Shaping a Minibinder for a Hemerythrin Family Protein

The target, a hemerythrin family protein from Eubacteriales: MDKIFPWEPMLETGIDVVDRQHMEFLKHLNLFILRVKGGQESSAQAALEELDYLRYYIQLHFSTEEGYMVQSDDRQYREHQAEHKHLAFQVKALSSKIHEDSSQEEIQELFELLNQWVKDHILTWDLQFSVRYRTWAAERKKQG

The starting design, a 64-residue minibinder: MRRSERERKRLLREALEEFRRLRARYRYYLERLARGDSDPDDRAIIERLAEELSEVKRRIWDLA

Predicted structure:
């Protein structure tokens, strides 16, 4: 994966906090890609900094989404939380594997994780949750 | 053999057109629900449109 991903309407969930956090995720992903392609600094250092960000992002973002899911009694809360735990495990595994002398192949594993994260989690699980949340919220307002 | 760049761009254009149509329908029903104009079937329609949107967005992600 070597392309820059601009924020686009197709990535919006319609929940402002979630969208802001997804936009920050993409900003860091793009910075990581640019630093690796720039060739001036160690690709391993860029990967370590991205992993540091991901550990922060996981705590903030998964808590945010799970809070909305609890509020709306989301019918897929447990399954979505399991997806979050799997992603956190993958970040932990890469964090144990990547170091200042890591190979390009190991750093490519981080690219692949981030690509799958957008495609298989953000564009799937997060969008579906957001629809259920927005529907719940709209019906709640109608009831007063 | 990569005539694929022209084909990729064509497929991307088509997917973006489909995305715009789906999003317009999705926003219409969601806004109708928010106004209180909703029909009992609207939830099922909204959820189906969201699934179609997820599929087209994943396709755009792969083609972009």
């Amino acid at each position: 994966m070597d392309k820059i991903f601009p924020w686009e309407p197709m990535l919006e969930t319609g929940i402002d906090v979630v969208d802001r956090q997804h936009m920050e995720f993409l900003k860091h992903l793009n910075l990581f890609i640019l630093r690796v392609k720039g060739g001036q600094e160690s690709s391993a250092q860029a990967a370590l900094e991205e992993l540091d960000y991901l550990r922060y992002y996981i705590q903030l973002h998964f808590s945010t989404e799970e809070g909305y899911m609890v509020q709306s009694d989301d019918r897929q809360y447990r399954e979505h939380q399991a997806e979050h735990k799997h992603l956190a495990f993958q970040v932990k595994a890469l964090s144990s594997k990547i170091h200042e002398d890591s190979s390009q192949e190991e750093i490519q594993e981080l690219f692949e994780l981030l690509n799958q994260w957008v495609k298989d989690h953000i564009l799937t699980w997060d969008l579906q949750f957001s629809v259920r949340y927005r529907t719940w919220a709209a019906e709640r307002k109608k009831q007063g | 053999m990569r005539r694929s760049e022209r084909e990729r761009k064509r497929l991307l254009r088509e997917a973006l057109e489909e995305f715009r149509r789906l999003r317009a329908r999705y926003r219409y029903y969601l806004e109708r629900l928010a106004r209180g104009d909703s029909d009992p079937d609207d939830r099922a329609i909204i959820e189906r449109l969201a699934e179609e949107l997820s599929e087209v967005k994943r396709r755009i992600w792969d083609l972009a």

The site is mostly helical, taking in target residues around W7 to E12 and a stretch from N115 to K142. The binder meets it with two helices. All structures and binding effects here are computed, and however plausible, none has been measured. Each candidate is compared with the working design, the best so far, which is initially the starting design.

Problem: What does R23->L do in the binder's first helix?

Solution: The candidate scores far below the working design. R23 only grazes target P9, yet with leucine the binder cannot be placed reliably. So light a contact does not explain the loss.

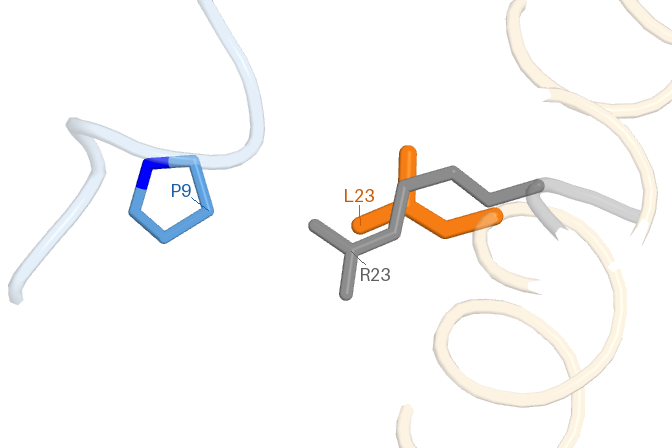
R23->L near target P9, with the old side chain gray, the new one orange and target residues blue. Here and below, any dashes link polar atoms that lie close in one sampled model; the text goes by what most predictions agree on, which may be fewer bonds.

Problem: How does L30->Q, further along that helix, fare?

Solution: Predicted affinity is higher, and the change is kept. Leucine brushes target R134 and T135, whereas glutamine rests against R134, perhaps because an amide suits this polar surroundings better. The second helix also adjusts: binder I46 meets target V131, binder A50 moves from V131 to L127, and binder S54 gains target T124.

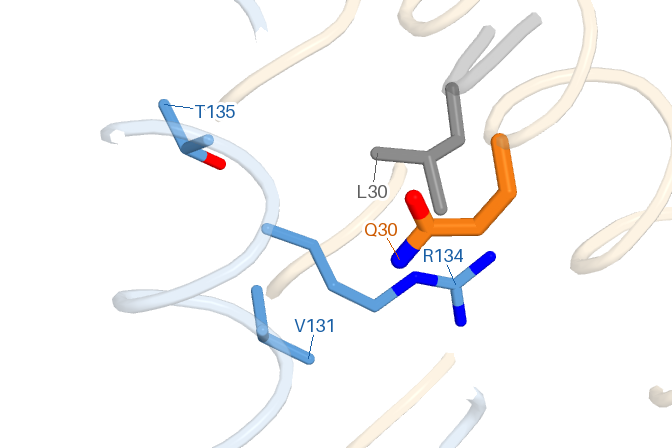
L30->Q with target V131, R134 and T135.

Problem: What follows from S54->V in the second helix?

Solution: The candidate scores level with the working design and is not adopted. Valine keeps the contact with target T124 but lacks serine's hydrogen bonds to target Q128 and the L123 backbone. Binder R58 gains a hydrogen bond to the target's K119 backbone, which may compensate.

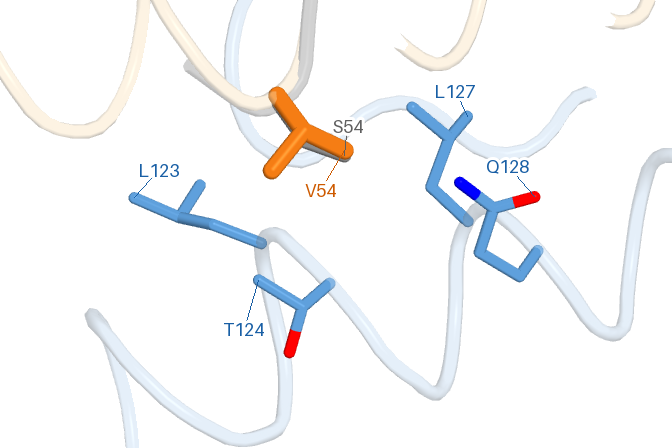
S54->V with target L123, T124, L127 and Q128.

Problem: What about W61->H, near the binder's C-terminus?

Solution: It is a far poorer predicted binder. Tryptophan nestles against target W7, L29, V118 and K119 and hydrogen-bonds to N115. Histidine yields no dependable binding arrangement, probably because its smaller, more polar ring cannot fill this largely hydrophobic pocket.

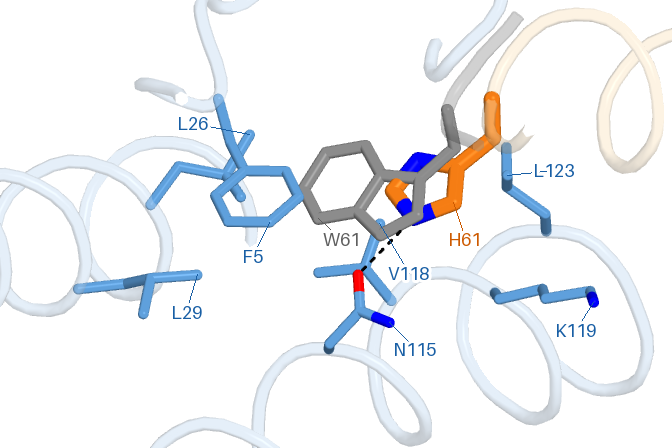
W61->H among target F5, L26, L29, N115, V118, K119 and L123.

Problem: How does L53->M in the second helix compare?

Solution: It underperforms in silico. Leucine lightly touches target L127, while methionine finds no lasting partner. Binder R23 loses its contacts in the working design, with target P9 and through a salt bridge with E12, and binder Q30 leaves target R134. Leucine may help position the helices.

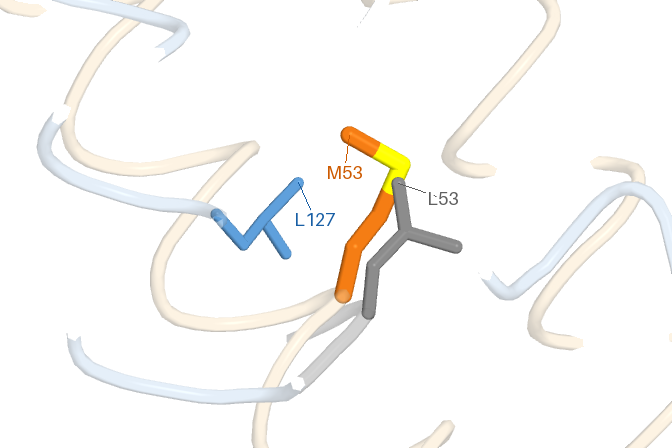
L53->M beside target L127.

Problem: What does S38->D do in the loop between the binder's helices?

Solution: Predicted affinity is about the same, so serine stays. Aspartate turns a glancing contact with target K142 into a salt bridge. Charge pairs at an interface's edge often add little, since water already satisfies both partners.

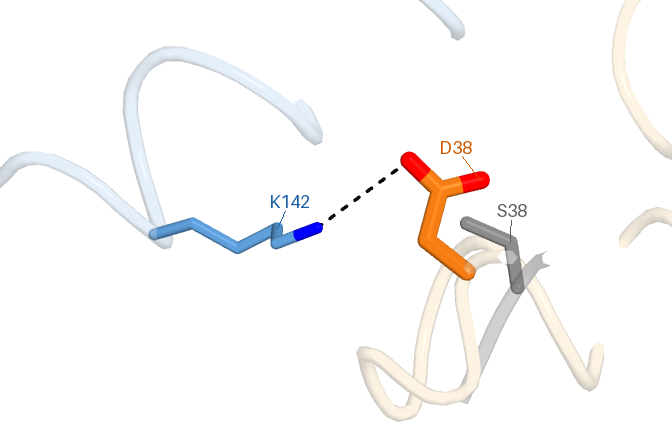
S38->D beside target K142.

Problem: How does R58->E, late in the second helix, fare?

Solution: The candidate scores far below the working design. Arginine lies along target K119, L123 and T124 and forms a salt bridge with D120, despite K119's like charge. Glutamate gives up these contacts and sets a negative charge near D120, a likely source of repulsion.

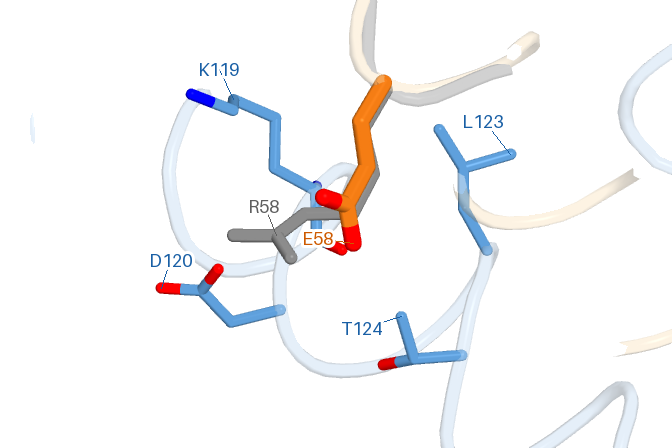
R58->E with target K119, D120, L123 and T124.

Problem: What comes of A64->L at the binder's last residue?

Solution: Predicted affinity is lower. Alanine sits against target F5 and W7. Leucine keeps F5 and adds a backbone hydrogen bond to target K3, but loses W7. Binder I46, A50 and S54 also lose the contacts that arrived with Q30, suggesting that the longer side chain shifts the helix.

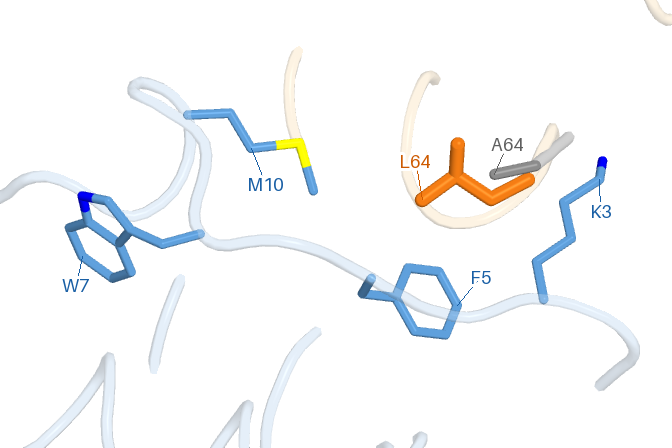
A64->L with target K3, F5, W7 and M10.

Problem: And A64->V at the same position?

Solution: This candidate is an equally good predicted binder, and alanine stays. Valine retains target F5 and W7, while binder W61 gains target L26. The position seems to accommodate a compact side chain more easily than a long one.

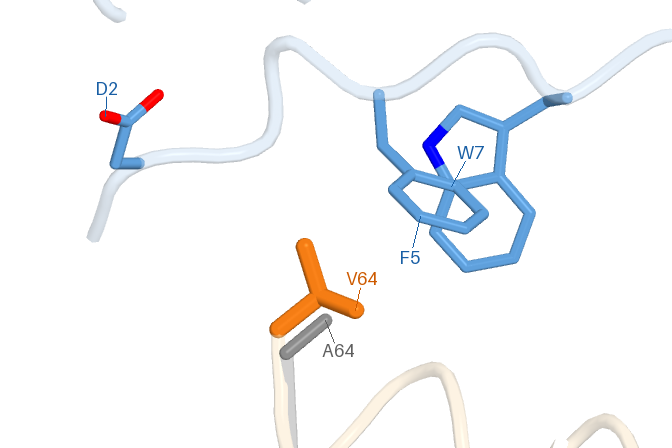
A64->V with target D2, F5 and W7.

Problem: What is the effect of L33->N, late in the first helix?

Solution: It underperforms the working design in silico. Leucine leans on target T135 and A138, while asparagine only skims these and R134. The lost nonpolar contact probably outweighs a new hydrogen bond from binder S38 to target K142.

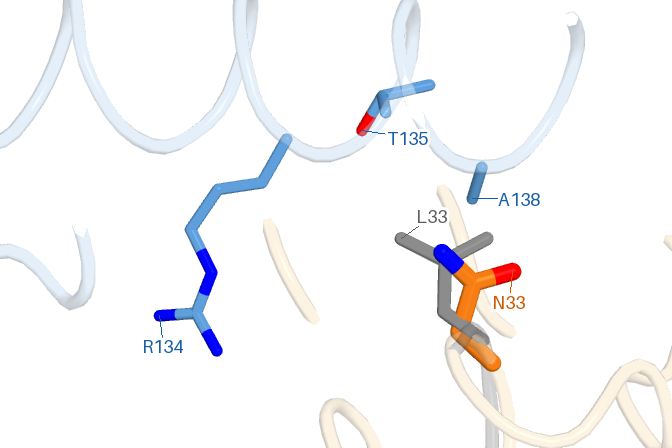
L33->N with target R134, T135 and A138.

Problem: How does A50->R, midway along the second helix, turn out?

Solution: Predicted affinity is far lower. Alanine fits against target L127, and with arginine no trustworthy complex emerges. There is probably too little room here for a long, charged side chain.

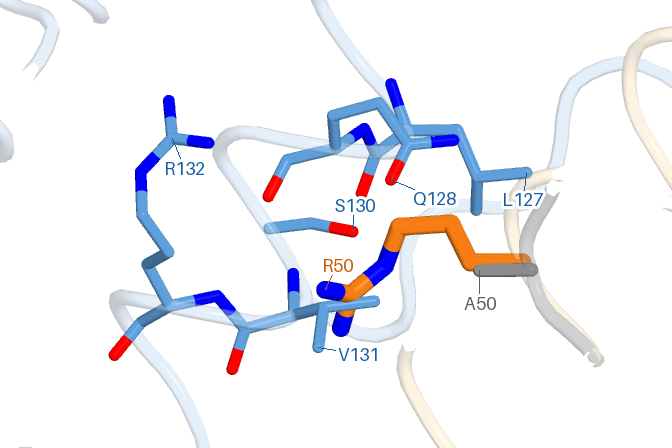
A50->R laid onto the earlier design's pose, with target L127, Q128, S130, V131 and R132.

Problem: Back at binder position 58, what does R58->K do?

Solution: It performs on a par with the working design in silico and is not kept. Lysine still lies along target K119, L123 and T124 but makes no salt bridge with D120, so that bridge appears dispensable.

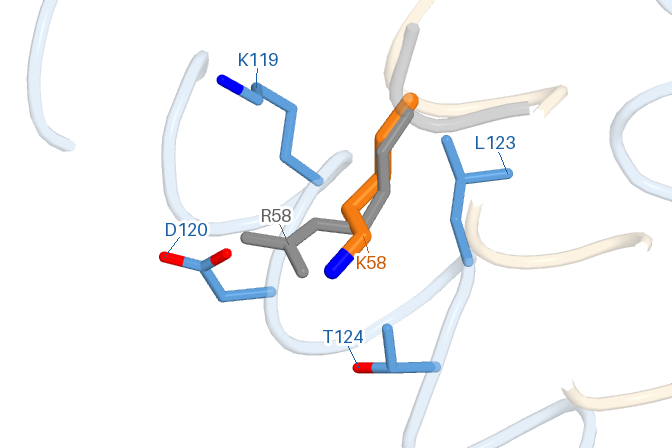
R58->K with target K119, D120, L123 and T124.

Problem: What of R58->Q?

Solution: Predicted affinity is essentially unchanged, and arginine remains. Glutamine contacts target K119 and T124 and hydrogen-bonds to D120 and the K119 backbone. Since it has glutamate's shape without the charge, the earlier loss with glutamate likely comes from negative charge.

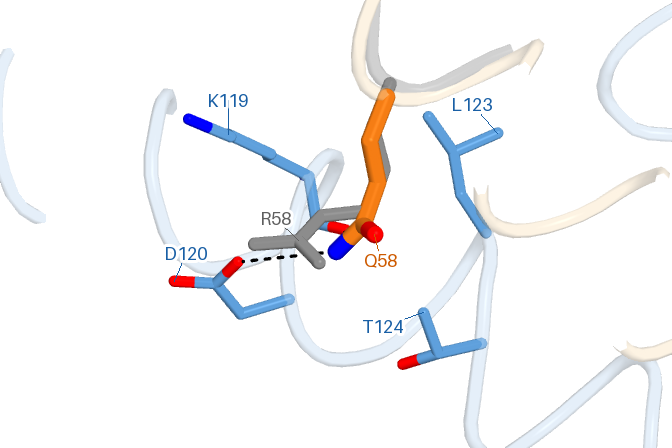
R58->Q with target K119, D120, L123 and T124.

Problem: How does R43->N, early in the second helix, compare?

Solution: It is a better predicted binder and becomes the working design, with Q30 retained. Arginine rests on target T135, while asparagine only brushes T135 and E139. Binder L33 also loses T135, and binder S54 its hydrogen bond to target Q128. The contacts do not explain the gain.

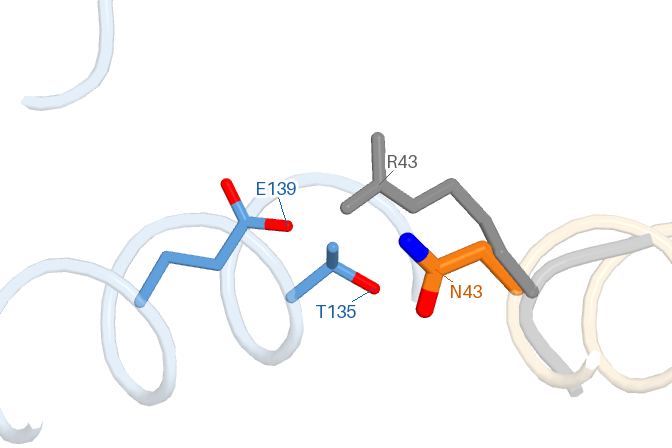
R43->N with target T135 and E139.

Problem: What happens with K57->A in the second helix?

Solution: The candidate underperforms by a wide margin in silico. Both side chains contact target M10 and L123, but only lysine hydrogen-bonds to the M10 backbone. Binder I46 and A50 also slip off target V131 and L127, respectively, so that bond may hold the helix in register.

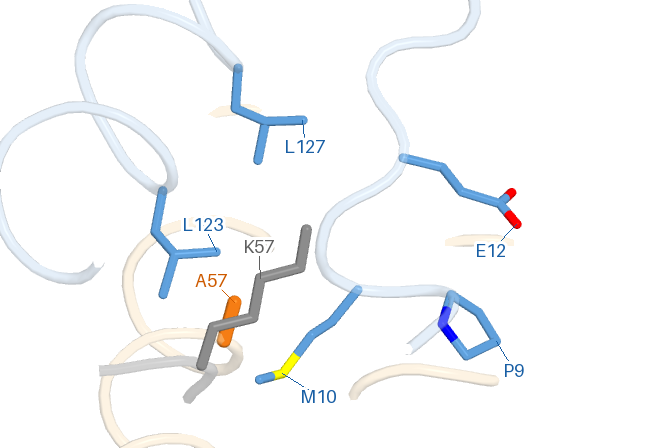
K57->A with target P9, M10, E12, L123 and L127.

Problem: And K57->Y?

Solution: This too is a far poorer predicted binder, with no convincing placement on the target. A rigid ring probably cannot reproduce lysine's flexible fit between target M10 and L123 or its reach to the backbone.

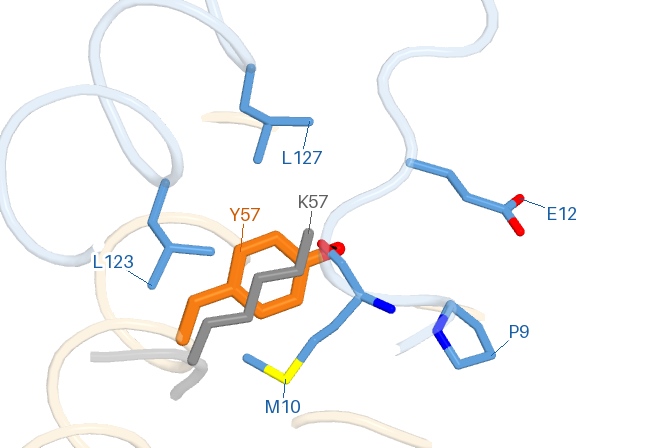
K57->Y with target P9, M10, E12, L123 and L127.

The best design carries L30->Q/R43->N. It scores far above the starting design, and its interface is predicted with confidence.

Its sequence: MRRSERERKRLLREALEEFRRLRARYRYYQERLARGDSDPDDNAIIERLAEELSEVKRRIWDLA

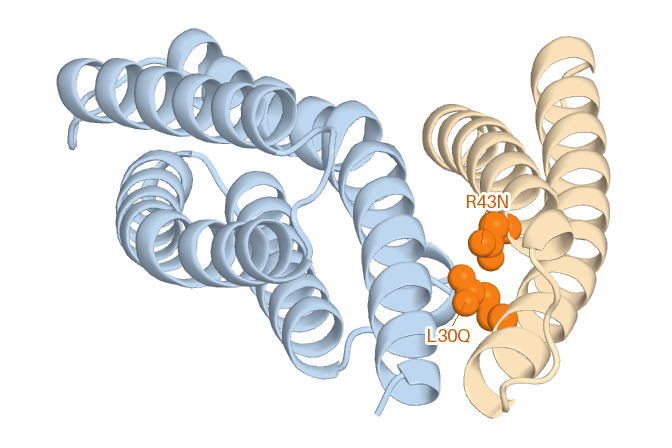
The final complex, with the target pale blue, the binder pale orange and side chains that differ from the start as orange spheres.

The predictions favor a binder anchored by W61, a large aromatic among target W7, V118 and K119, and by K57, a slender side chain that hydrogen-bonds to the target's M10 backbone. They favor small A50 against target L127, nonpolar L33 against target A138, and arginine at binder position 23 near target P9 and E12. Binder position 30 prefers polar glutamine beside target R134, position 43 asparagine over arginine, and position 53 leucine over methionine. Binder F19, Y26, E47, I60 and D62 also touch the target but remain untested.

There is latitude on the binder for serine or valine at 54, serine or aspartate at 38, alanine or valine at 64, and arginine, lysine or glutamine at 58. The predictions discourage negative charge facing target D120, arginine at binder position 50, leucine at 23 or 64, asparagine at 33, and trading away lysine's reach at 57 or tryptophan's broad ring at 61.